# Fitting a nanobody to a response regulator from Pedobacter

This site on a Pedobacter response regulator mixes hydrophobic side chains with acidic ones, across helices and an adjoining loop. A binder must cover the nonpolar surface without leaving carboxylates cut off from water or a polar partner. Every structure and outcome here is computed rather than measured, so effects on binding are informed guesses.

Target sequence: MKKNIYVVEDNDDIRELVHYLLESEGYEVEAFANVSDFEQKFELIKPDALVLDIMLPDGNGMDLCNKIKANASTENMPILLMSANTNALYINKKSTANDFISKPFDIDEFVQKVAKILA

Starting nanobody: QVQLVESGGGLVQTGGSLRLSCAASGRTSSLWTMGWFRQAPGKEREFVSSIYVSVGATFYANSVKGRFTISRDNAKNTVYLQMNSLKAEDTAVYYCAATEPRPRSFSDPADFAYWGQGTQVTVSS

Co-folded model of the target and the binder:
């Protein structure tokens, strides 16, 4: 049974790369360029995990993560945050996400972190 | 068309460092991955490291992780390989290479369409 992952990333090149990497690992992937399109689909159909960029054109991915984790029906949703900010301690203190990765990223590290949060 | 020119090779003692550069010219906006391969005498060309140029995502061969760092300077269309803690087994001709857009891999030489002339790295004991 294939795991289903939603990706929210506004940069076309990063979104395409992440889509490709996850599909290559055998996941089903749906990728969104903004929070609005993601939320429309997420309201109807829940994935097995989320990959969220923190800086999005119509919202903040950390706030979105915290909102999802605060809702009892989605509190166990595995979430990986992507950030241009390399301050891991700050992100860990302010975030309810399962893990995070800094951009630019190591490809093996990205794939391993996604697999880890789904385990 | 894309042209790749390597520089920075040379002779260094074990434990030393070198920084390789690869300057790209031509239609570089179509490149997705640039990287480094190496070929020692009597051996097949092997992957060293690559970088997805537009976003800076990196990939490394296990034999060089922790010792080599690939980076880019998009303003100069240049990719660098910082090689630290060099060992005798790192002796090789180092080639810069680049893919066309949408490669199937970041490490298979068959996916790299453009190649530089190579620069010699020699690590002596």

Numbering is sequential along each chain, with no antibody scheme. Every substitution is in the binder, whose recognition loops are CDR1, CDR2 and CDR3. Each trial is compared with the current lead, the best design so far.

## Trial 1: tyrosine 52 to glycine

Is tyrosine 52 to glycine, in CDR2, predicted to be affinity-enhancing, affinity-reducing or affinity-neutral?

Result: Affinity-reducing, by prediction, so the starting design stays. The tyrosine rests against target Leu17, whereas the glycine variant cannot be placed reliably. Removing the ring probably leaves a gap and loosens the loop.

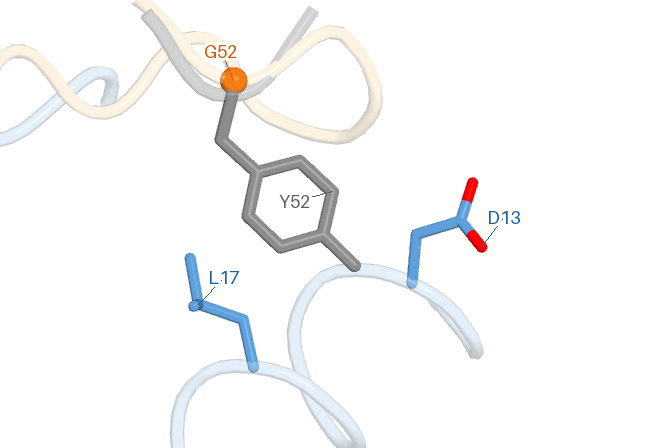
Tyrosine 52 to glycine, overlaid on the earlier pose, with the old side chain gray, the new residue orange and target Asp13 and Leu17 blue. Throughout, dashed lines are the polar contacts of just the one model drawn; a bond that most other predictions lack is treated as absent in the text.

## Trial 2: phenylalanine 106 to leucine

Does phenylalanine 106 to leucine, in CDR3, gain or lose predicted affinity?

Result: It gains predicted affinity and becomes the current lead. Leucine keeps phenylalanine's contacts with target Tyr20 and Ile107 but gives up Leu21, while binder Tyr52 now reaches target Ile107. A smaller hydrophobic group may let its neighbours settle closer.

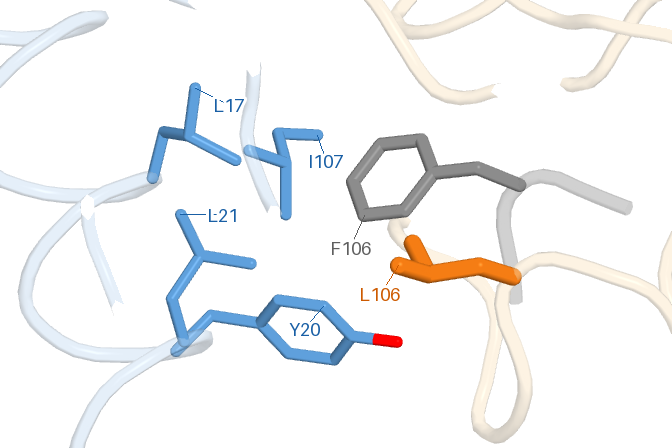
Phenylalanine 106 to leucine, beside target Leu17, Tyr20, Leu21 and Ile107.

## Trial 3: serine 54 to tryptophan

Is serine 54 to tryptophan, in CDR2, likely to strengthen binding?

Result: No, it is predicted to weaken binding greatly, and serine stays. Serine touches target Asp13 and hydrogen-bonds to it; with tryptophan, no dependable complex emerges. A bulky ring presumably fits poorly where a small polar residue meets a carboxylate.

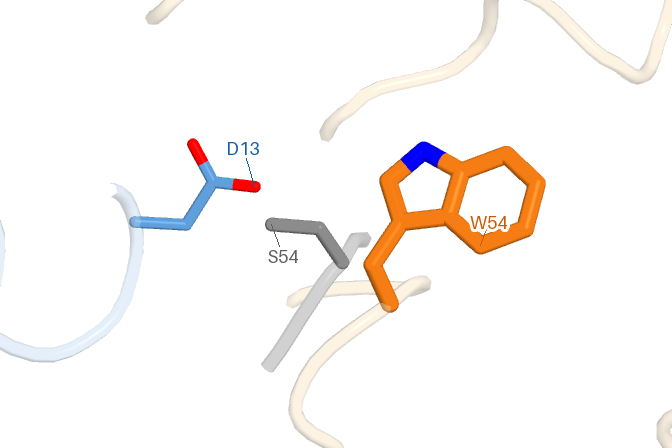
Serine 54 to tryptophan, beside target Asp13.

## Trial 4: threonine 58 to serine

What would you expect from threonine 58 to serine, in CDR2?

Result: Expect weaker binding, so threonine stays. Both residues form backbone-to-backbone hydrogen bonds with target Phe105 and Ile107, so the contacts do not explain the loss. Threonine's branched side chain may favor the extended shape such pairing needs.

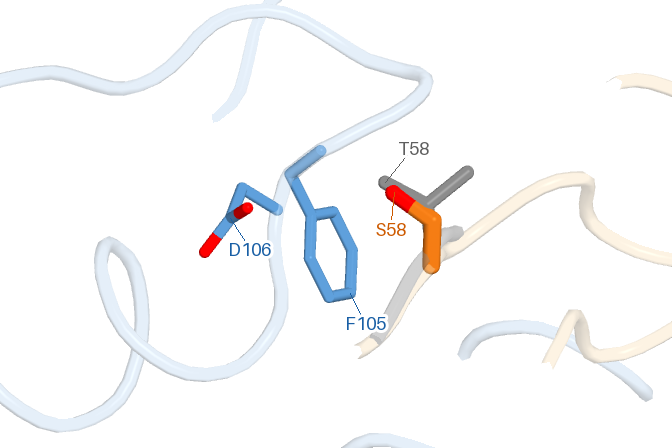
Threonine 58 to serine, beside target Phe105 and Asp106.

## Trial 5: tyrosine 52 to arginine, proline 103 to valine, leucine 106 to methionine

Would you categorise these CDR2 and CDR3 substitutions as enhancing, reducing or preserving predicted affinity?

Result: They reduce predicted affinity and are dropped. Binder Arg52 keeps target Leu17 but loses Ile107. Binder Val103 lacks proline's backbone hydrogen bond to target Tyr20, which binder Met106 also leaves.

Elsewhere, binder Phe59 and Arg104 gain target Ile107 and Tyr20 respectively, while binder Ser54 and Ala57 lose their packing against target Asp13 and Ile107. No single substitution can be blamed for this broad rearrangement.

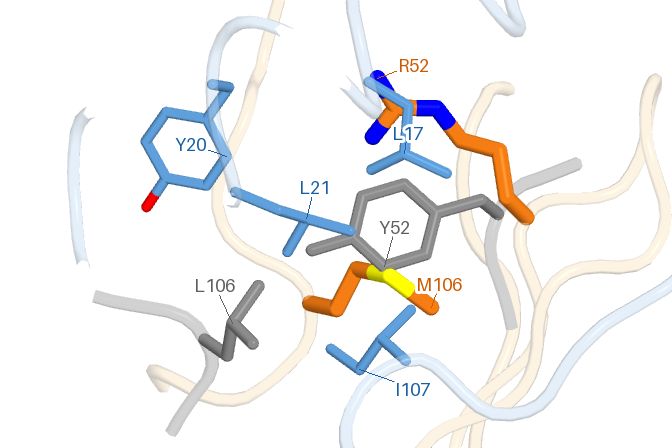
Tyrosine 52 to arginine and leucine 106 to methionine, beside target Leu17, Tyr20, Leu21 and Ile107.

## Trial 6: tyrosine 52 to methionine, serine 105 to leucine

Does this pair gain or lose predicted affinity against the current lead?

Result: It loses predicted affinity and is set aside. Binder Tyr52 lies against target Leu17 and Ile107, and binder Ser105, in CDR3, grazes target Tyr20. The variant's placement is uncertain. Flexible methionine may replace a ring poorly, but the leucine could also be responsible.

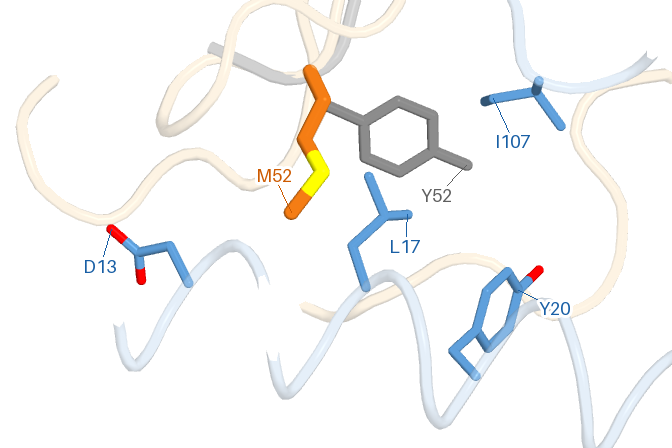
Tyrosine 52 to methionine, overlaid on the earlier pose, beside target Asp13, Leu17, Tyr20 and Ile107.

## Trial 7: proline 103 to leucine

Is proline 103 to leucine, in CDR3, likely to strengthen binding?

Result: No, it is predicted to be about neutral, and proline stays. A backbone hydrogen bond to target Tyr20 gives way to packing against Glu16 and Tyr20. Binder Trp32 and Phe59 gain target Asp13 and Ile107 respectively, and binder Arg102 forms a salt bridge with that aspartate. These gains may merely offset the lost bond and proline's rigidity.

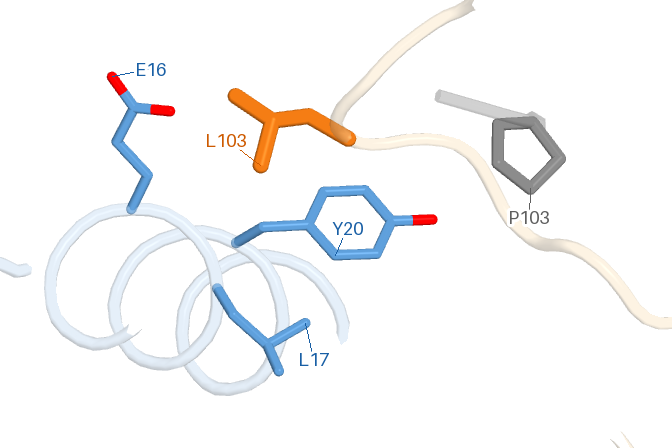
Proline 103 to leucine, with the old binder overlaid on the new pose, beside target Glu16, Leu17 and Tyr20.

## Trial 8: valine 55 to alanine

What would you expect from valine 55 to alanine, in CDR2?

Result: Expect weaker binding, so valine stays. Valine spans target Asp13, Ile14 and Leu17, while alanine reaches only Ile14. The shorter side chain probably leaves hydrophobic helix surface uncovered.

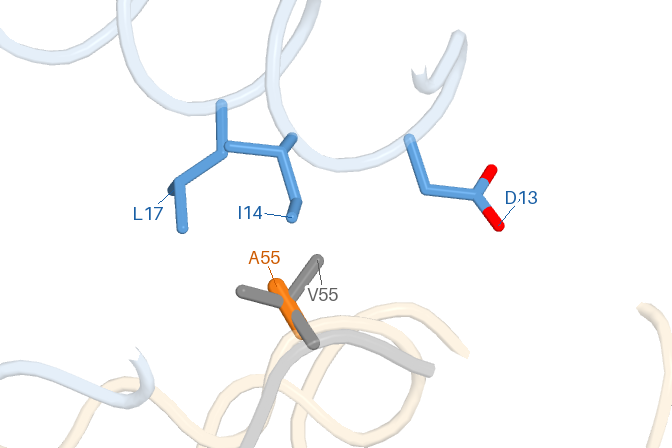
Valine 55 to alanine, beside target Asp13, Ile14 and Leu17.

## Trial 9: tryptophan 32 to glutamate

Is tryptophan 32 to glutamate, in CDR1, predicted to be affinity-enhancing, affinity-reducing or affinity-neutral?

Result: Strongly affinity-reducing, by prediction, so tryptophan stays. Its ring covers target Glu16, Leu17 and Tyr20, and the variant finds no convincing bound arrangement. Glutamate probably costs twice, removing a broad nonpolar face and bringing negative charge near target Glu16.

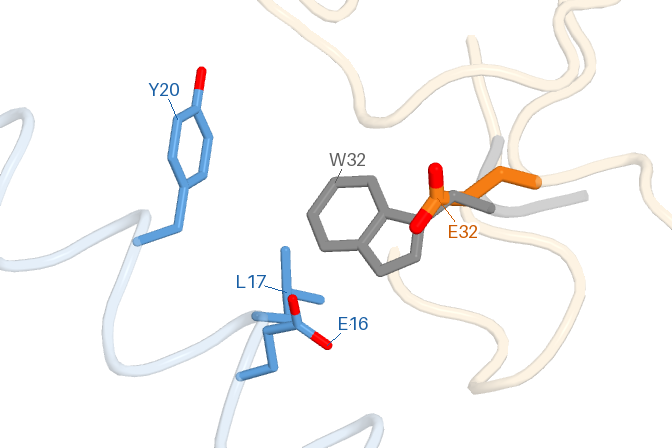
Tryptophan 32 to glutamate, beside target Glu16, Leu17 and Tyr20.

## Trial 10: tyrosine 52 to histidine, valine 55 to phenylalanine, leucine 106 to phenylalanine

Does this combination gain or lose predicted affinity?

Result: It gains predicted affinity and becomes the current lead. Binder His52 keeps target Leu17 but releases Ile107. Binder Phe55 leaves target Asp13, keeps Ile14 and Leu17, and extends to the target's Lys103, Pro104 and Phe105. Binder Phe106 adds target Leu17 and Leu21 to Tyr20 and Ile107. This trial alone cannot say which substitution helps.

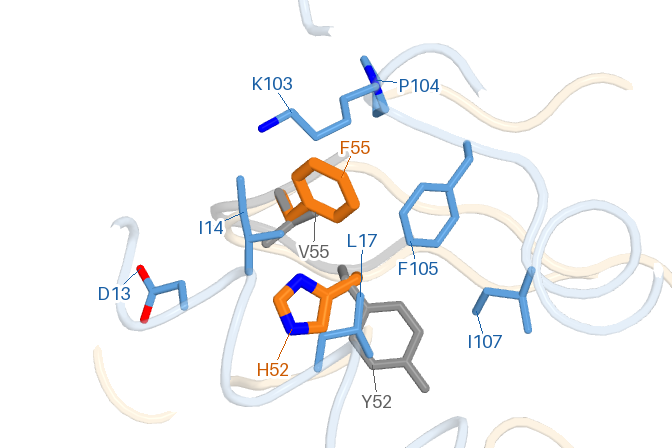
Valine 55 to phenylalanine and tyrosine 52 to histidine, beside target residues including Ile14, Leu17, Pro104 and Phe105.

## Trial 11: tryptophan 32 to isoleucine

Is tryptophan 32 to isoleucine likely to strengthen binding?

Result: No, predicted binding is far weaker, and tryptophan stays. Here it leans on target Leu17 and Tyr20; with isoleucine, the binder has no trustworthy placement. Since both isoleucine and glutamate fare badly, this position probably needs a broad aromatic face, beyond simple hydrophobicity.

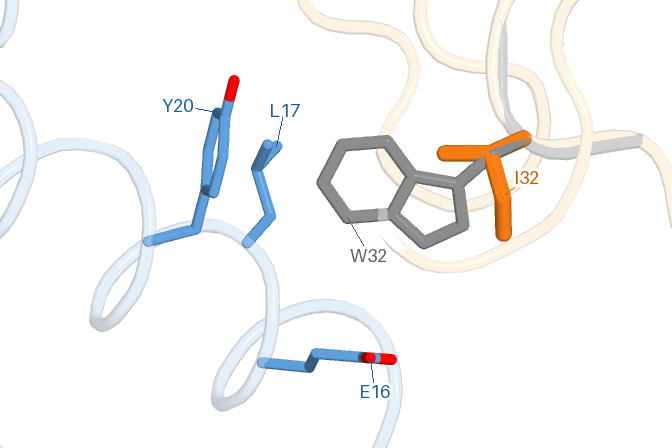
Tryptophan 32 to isoleucine, overlaid on the earlier pose, beside target Glu16, Leu17 and Tyr20.

## Trial 12: alanine 57 to serine, arginine 104 to phenylalanine, serine 105 to alanine

What would you expect from these CDR2 and CDR3 substitutions together?

Result: Expect much weaker binding, so none is kept. In the current lead, binder Ala57 nestles against target Phe105 and Ile107, and binder Arg104 and Ser105 make backbone hydrogen bonds to target Tyr20. The variant cannot be positioned with confidence. A hydroxyl against nonpolar surface, a reshaped CDR3, or both could be the cause.

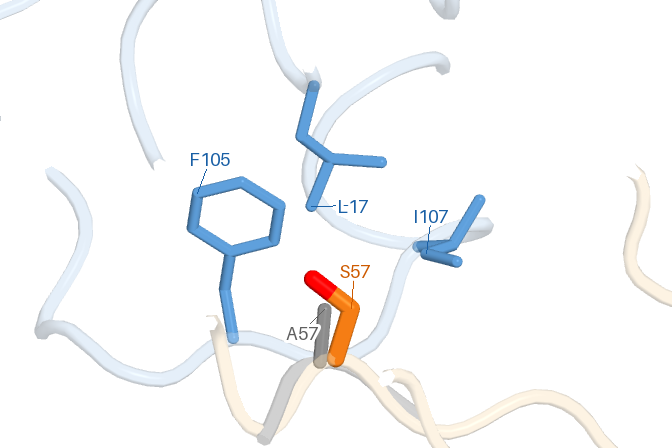
Alanine 57 to serine, overlaid on the earlier pose, beside target Leu17, Phe105 and Ile107.

## Trial 13: phenylalanine 106 to leucine

With binder His52 and Phe55 present, does phenylalanine 106 to leucine enhance, reduce or preserve predicted affinity?

Result: It enhances predicted affinity and is carried forward. Leucine retains target Tyr20 but loses Leu17, Leu21 and Ile107, and binder Arg104 loses its backbone hydrogen bond to target Tyr20. These losses do not explain the gain, though the preference matches trial 2. Perhaps the ring fits only with strain.

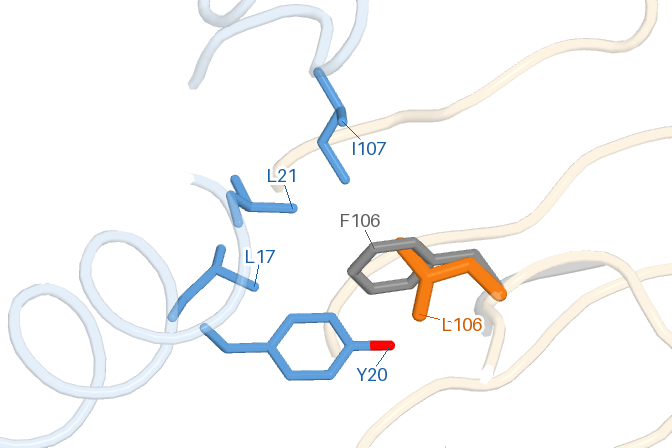
Phenylalanine 106 to leucine, beside target Leu17, Tyr20, Leu21 and Ile107.

## Trial 14: phenylalanine 55 to valine

Does phenylalanine 55 to valine gain or lose predicted affinity?

Result: It gains predicted affinity and becomes the current lead. Valine withdraws from target Lys103, Pro104 and Phe105, keeps Ile14 and Leu17, and recovers Asp13. Having outdone both alanine and phenylalanine, it seems well sized for this helix surface.

The design now differs from that of trial 2 only by tyrosine 52 to histidine, so the net improvement between them belongs to the histidine.

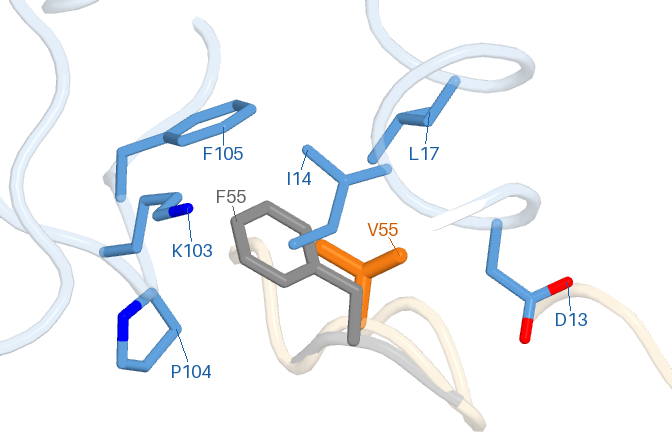
Phenylalanine 55 to valine, beside target Asp13, Ile14, Leu17, Lys103, Pro104 and Phe105.

## Trial 15: serine 105 to aspartate

Is serine 105 to aspartate, in CDR3, likely to strengthen binding?

Result: No, it is predicted to weaken binding, and serine stays. Either residue only brushes target Tyr20, but binder Trp32 loses contact with target Glu16. Extra negative charge may be unwelcome near this acidic site.

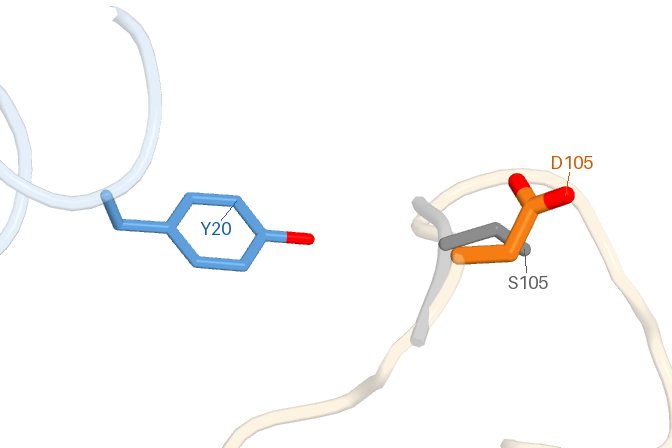
Serine 105 to aspartate, beside target Tyr20.

## Trial 16: phenylalanine 59 to leucine, arginine 102 to glycine

What would you expect from this pair, in CDR2 and CDR3 respectively?

Result: Expect stronger binding; both are carried forward. Binder Leu59 keeps target Ile107 but leaves Asp108, and binder Gly102 gives up arginine's contact with target Tyr20. Binder Pro103 trades its backbone hydrogen bond to that tyrosine for packing against target Glu16, while binder Arg104 and Ser105 gain backbone hydrogen bonds to the tyrosine. Glycine may let CDR3 reseat itself, although neither substitution is tested alone.

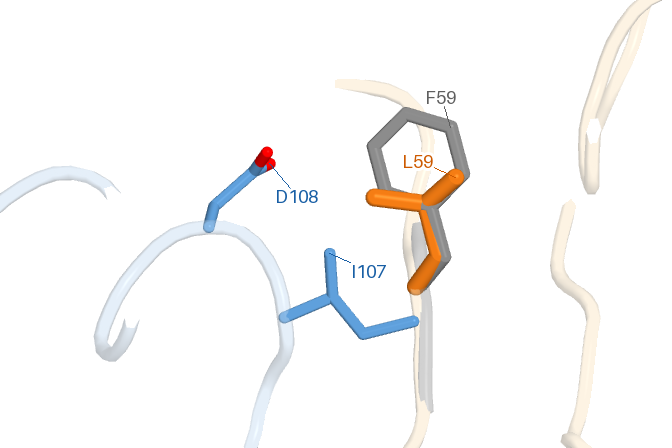
Phenylalanine 59 to leucine, beside target Ile107 and Asp108.

## Trial 17: serine 105 to aspartate

In this altered CDR3, is serine 105 to aspartate predicted to be affinity-enhancing, affinity-reducing or affinity-neutral?

Result: Affinity-reducing again, by prediction, so serine stays. The backbone hydrogen bond to target Tyr20 survives, leaving the contacts with no explanation to offer. A loss in both settings is consistent with longer-range repulsion from the target's carboxylates.

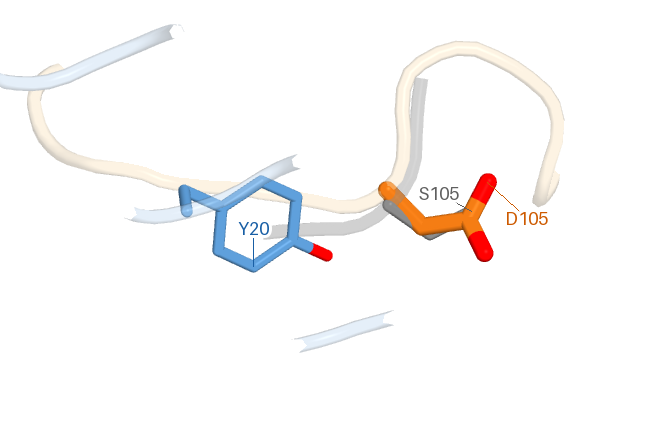
Serine 105 to aspartate, beside target Tyr20.

## Trial 18: leucine 59 to alanine, proline 103 to alanine

Does this pair gain or lose predicted affinity?

Result: It loses a great deal of predicted affinity and is dropped. Binder Ala59 still touches target Ile107, but binder Ala103 lacks proline's hold on target Glu16 and Tyr20. Binder Trp32 and Ala57 lose target Leu17 and Ile107 respectively, although binder Arg104 gains packing against target Tyr20. Trimming both side chains may loosen the wider interface; their shares cannot be separated.

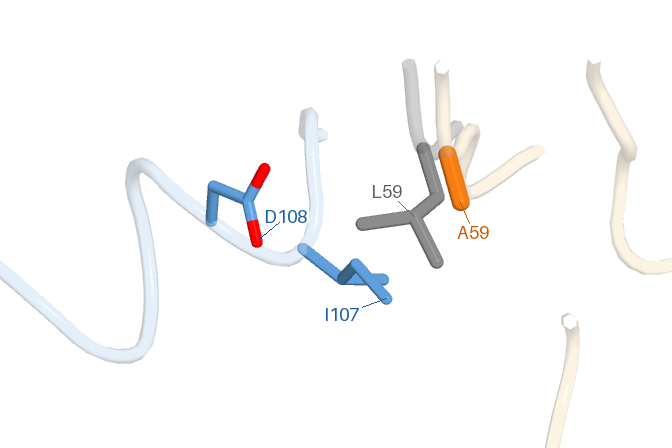
Leucine 59 to alanine, beside target Ile107 and Asp108.

## What this target wants from a binder

The best design comes from trial 16, with a confidently modelled interface and far better predicted binding than the start. It carries tyrosine 52 to histidine, phenylalanine 59 to leucine, arginine 102 to glycine and phenylalanine 106 to leucine.

Final nanobody: QVQLVESGGGLVQTGGSLRLSCAASGRTSSLWTMGWFRQAPGKEREFVSSIHVSVGATLYANSVKGRFTISRDNAKNTVYLQMNSLKAEDTAVYYCAATEPGPRSLSDPADFAYWGQGTQVTVSS

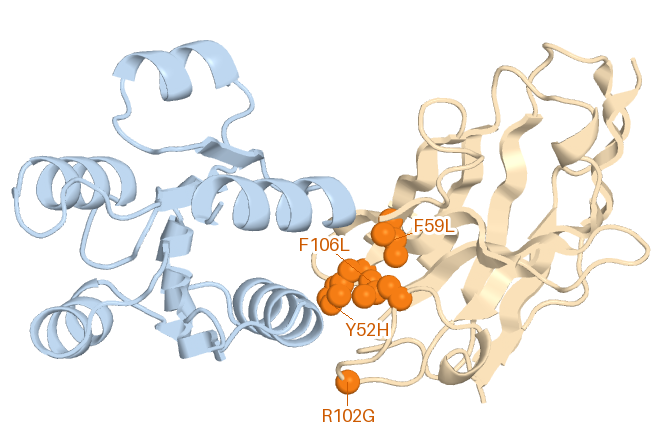
The final complex, with the target pale blue, the binder pale orange and side chains that differ from the start as orange spheres.

Along the target's helix, the predictions favor broad, aromatic Trp32 over target Glu16, Leu17 and Tyr20, and the compact ring of His52 against target Leu17. They also favor small, polar Ser54 beside target Asp13 and medium-sized Val55 over target Ile14 and Leu17.

Around target Phe105 and Ile107, the favored binder has small Ala57, branched Thr58 pairing through its backbone, and hydrophobic Leu59, while its framework Lys65 forms a salt bridge with target Asp108. In CDR3, the favored arrangement combines Gly102, packing from Pro103, and backbone hydrogen bonds from Arg104 and Ser105 to target Tyr20. Leucine is preferred to phenylalanine at binder position 106, where it ends up against target Ile107.

The predictions disfavor replacing binder Trp32, adding bulk at 54, stripping the side chain at 52 or 55, and placing an acid at 105. They reward a matched shape more consistently than extra contacts.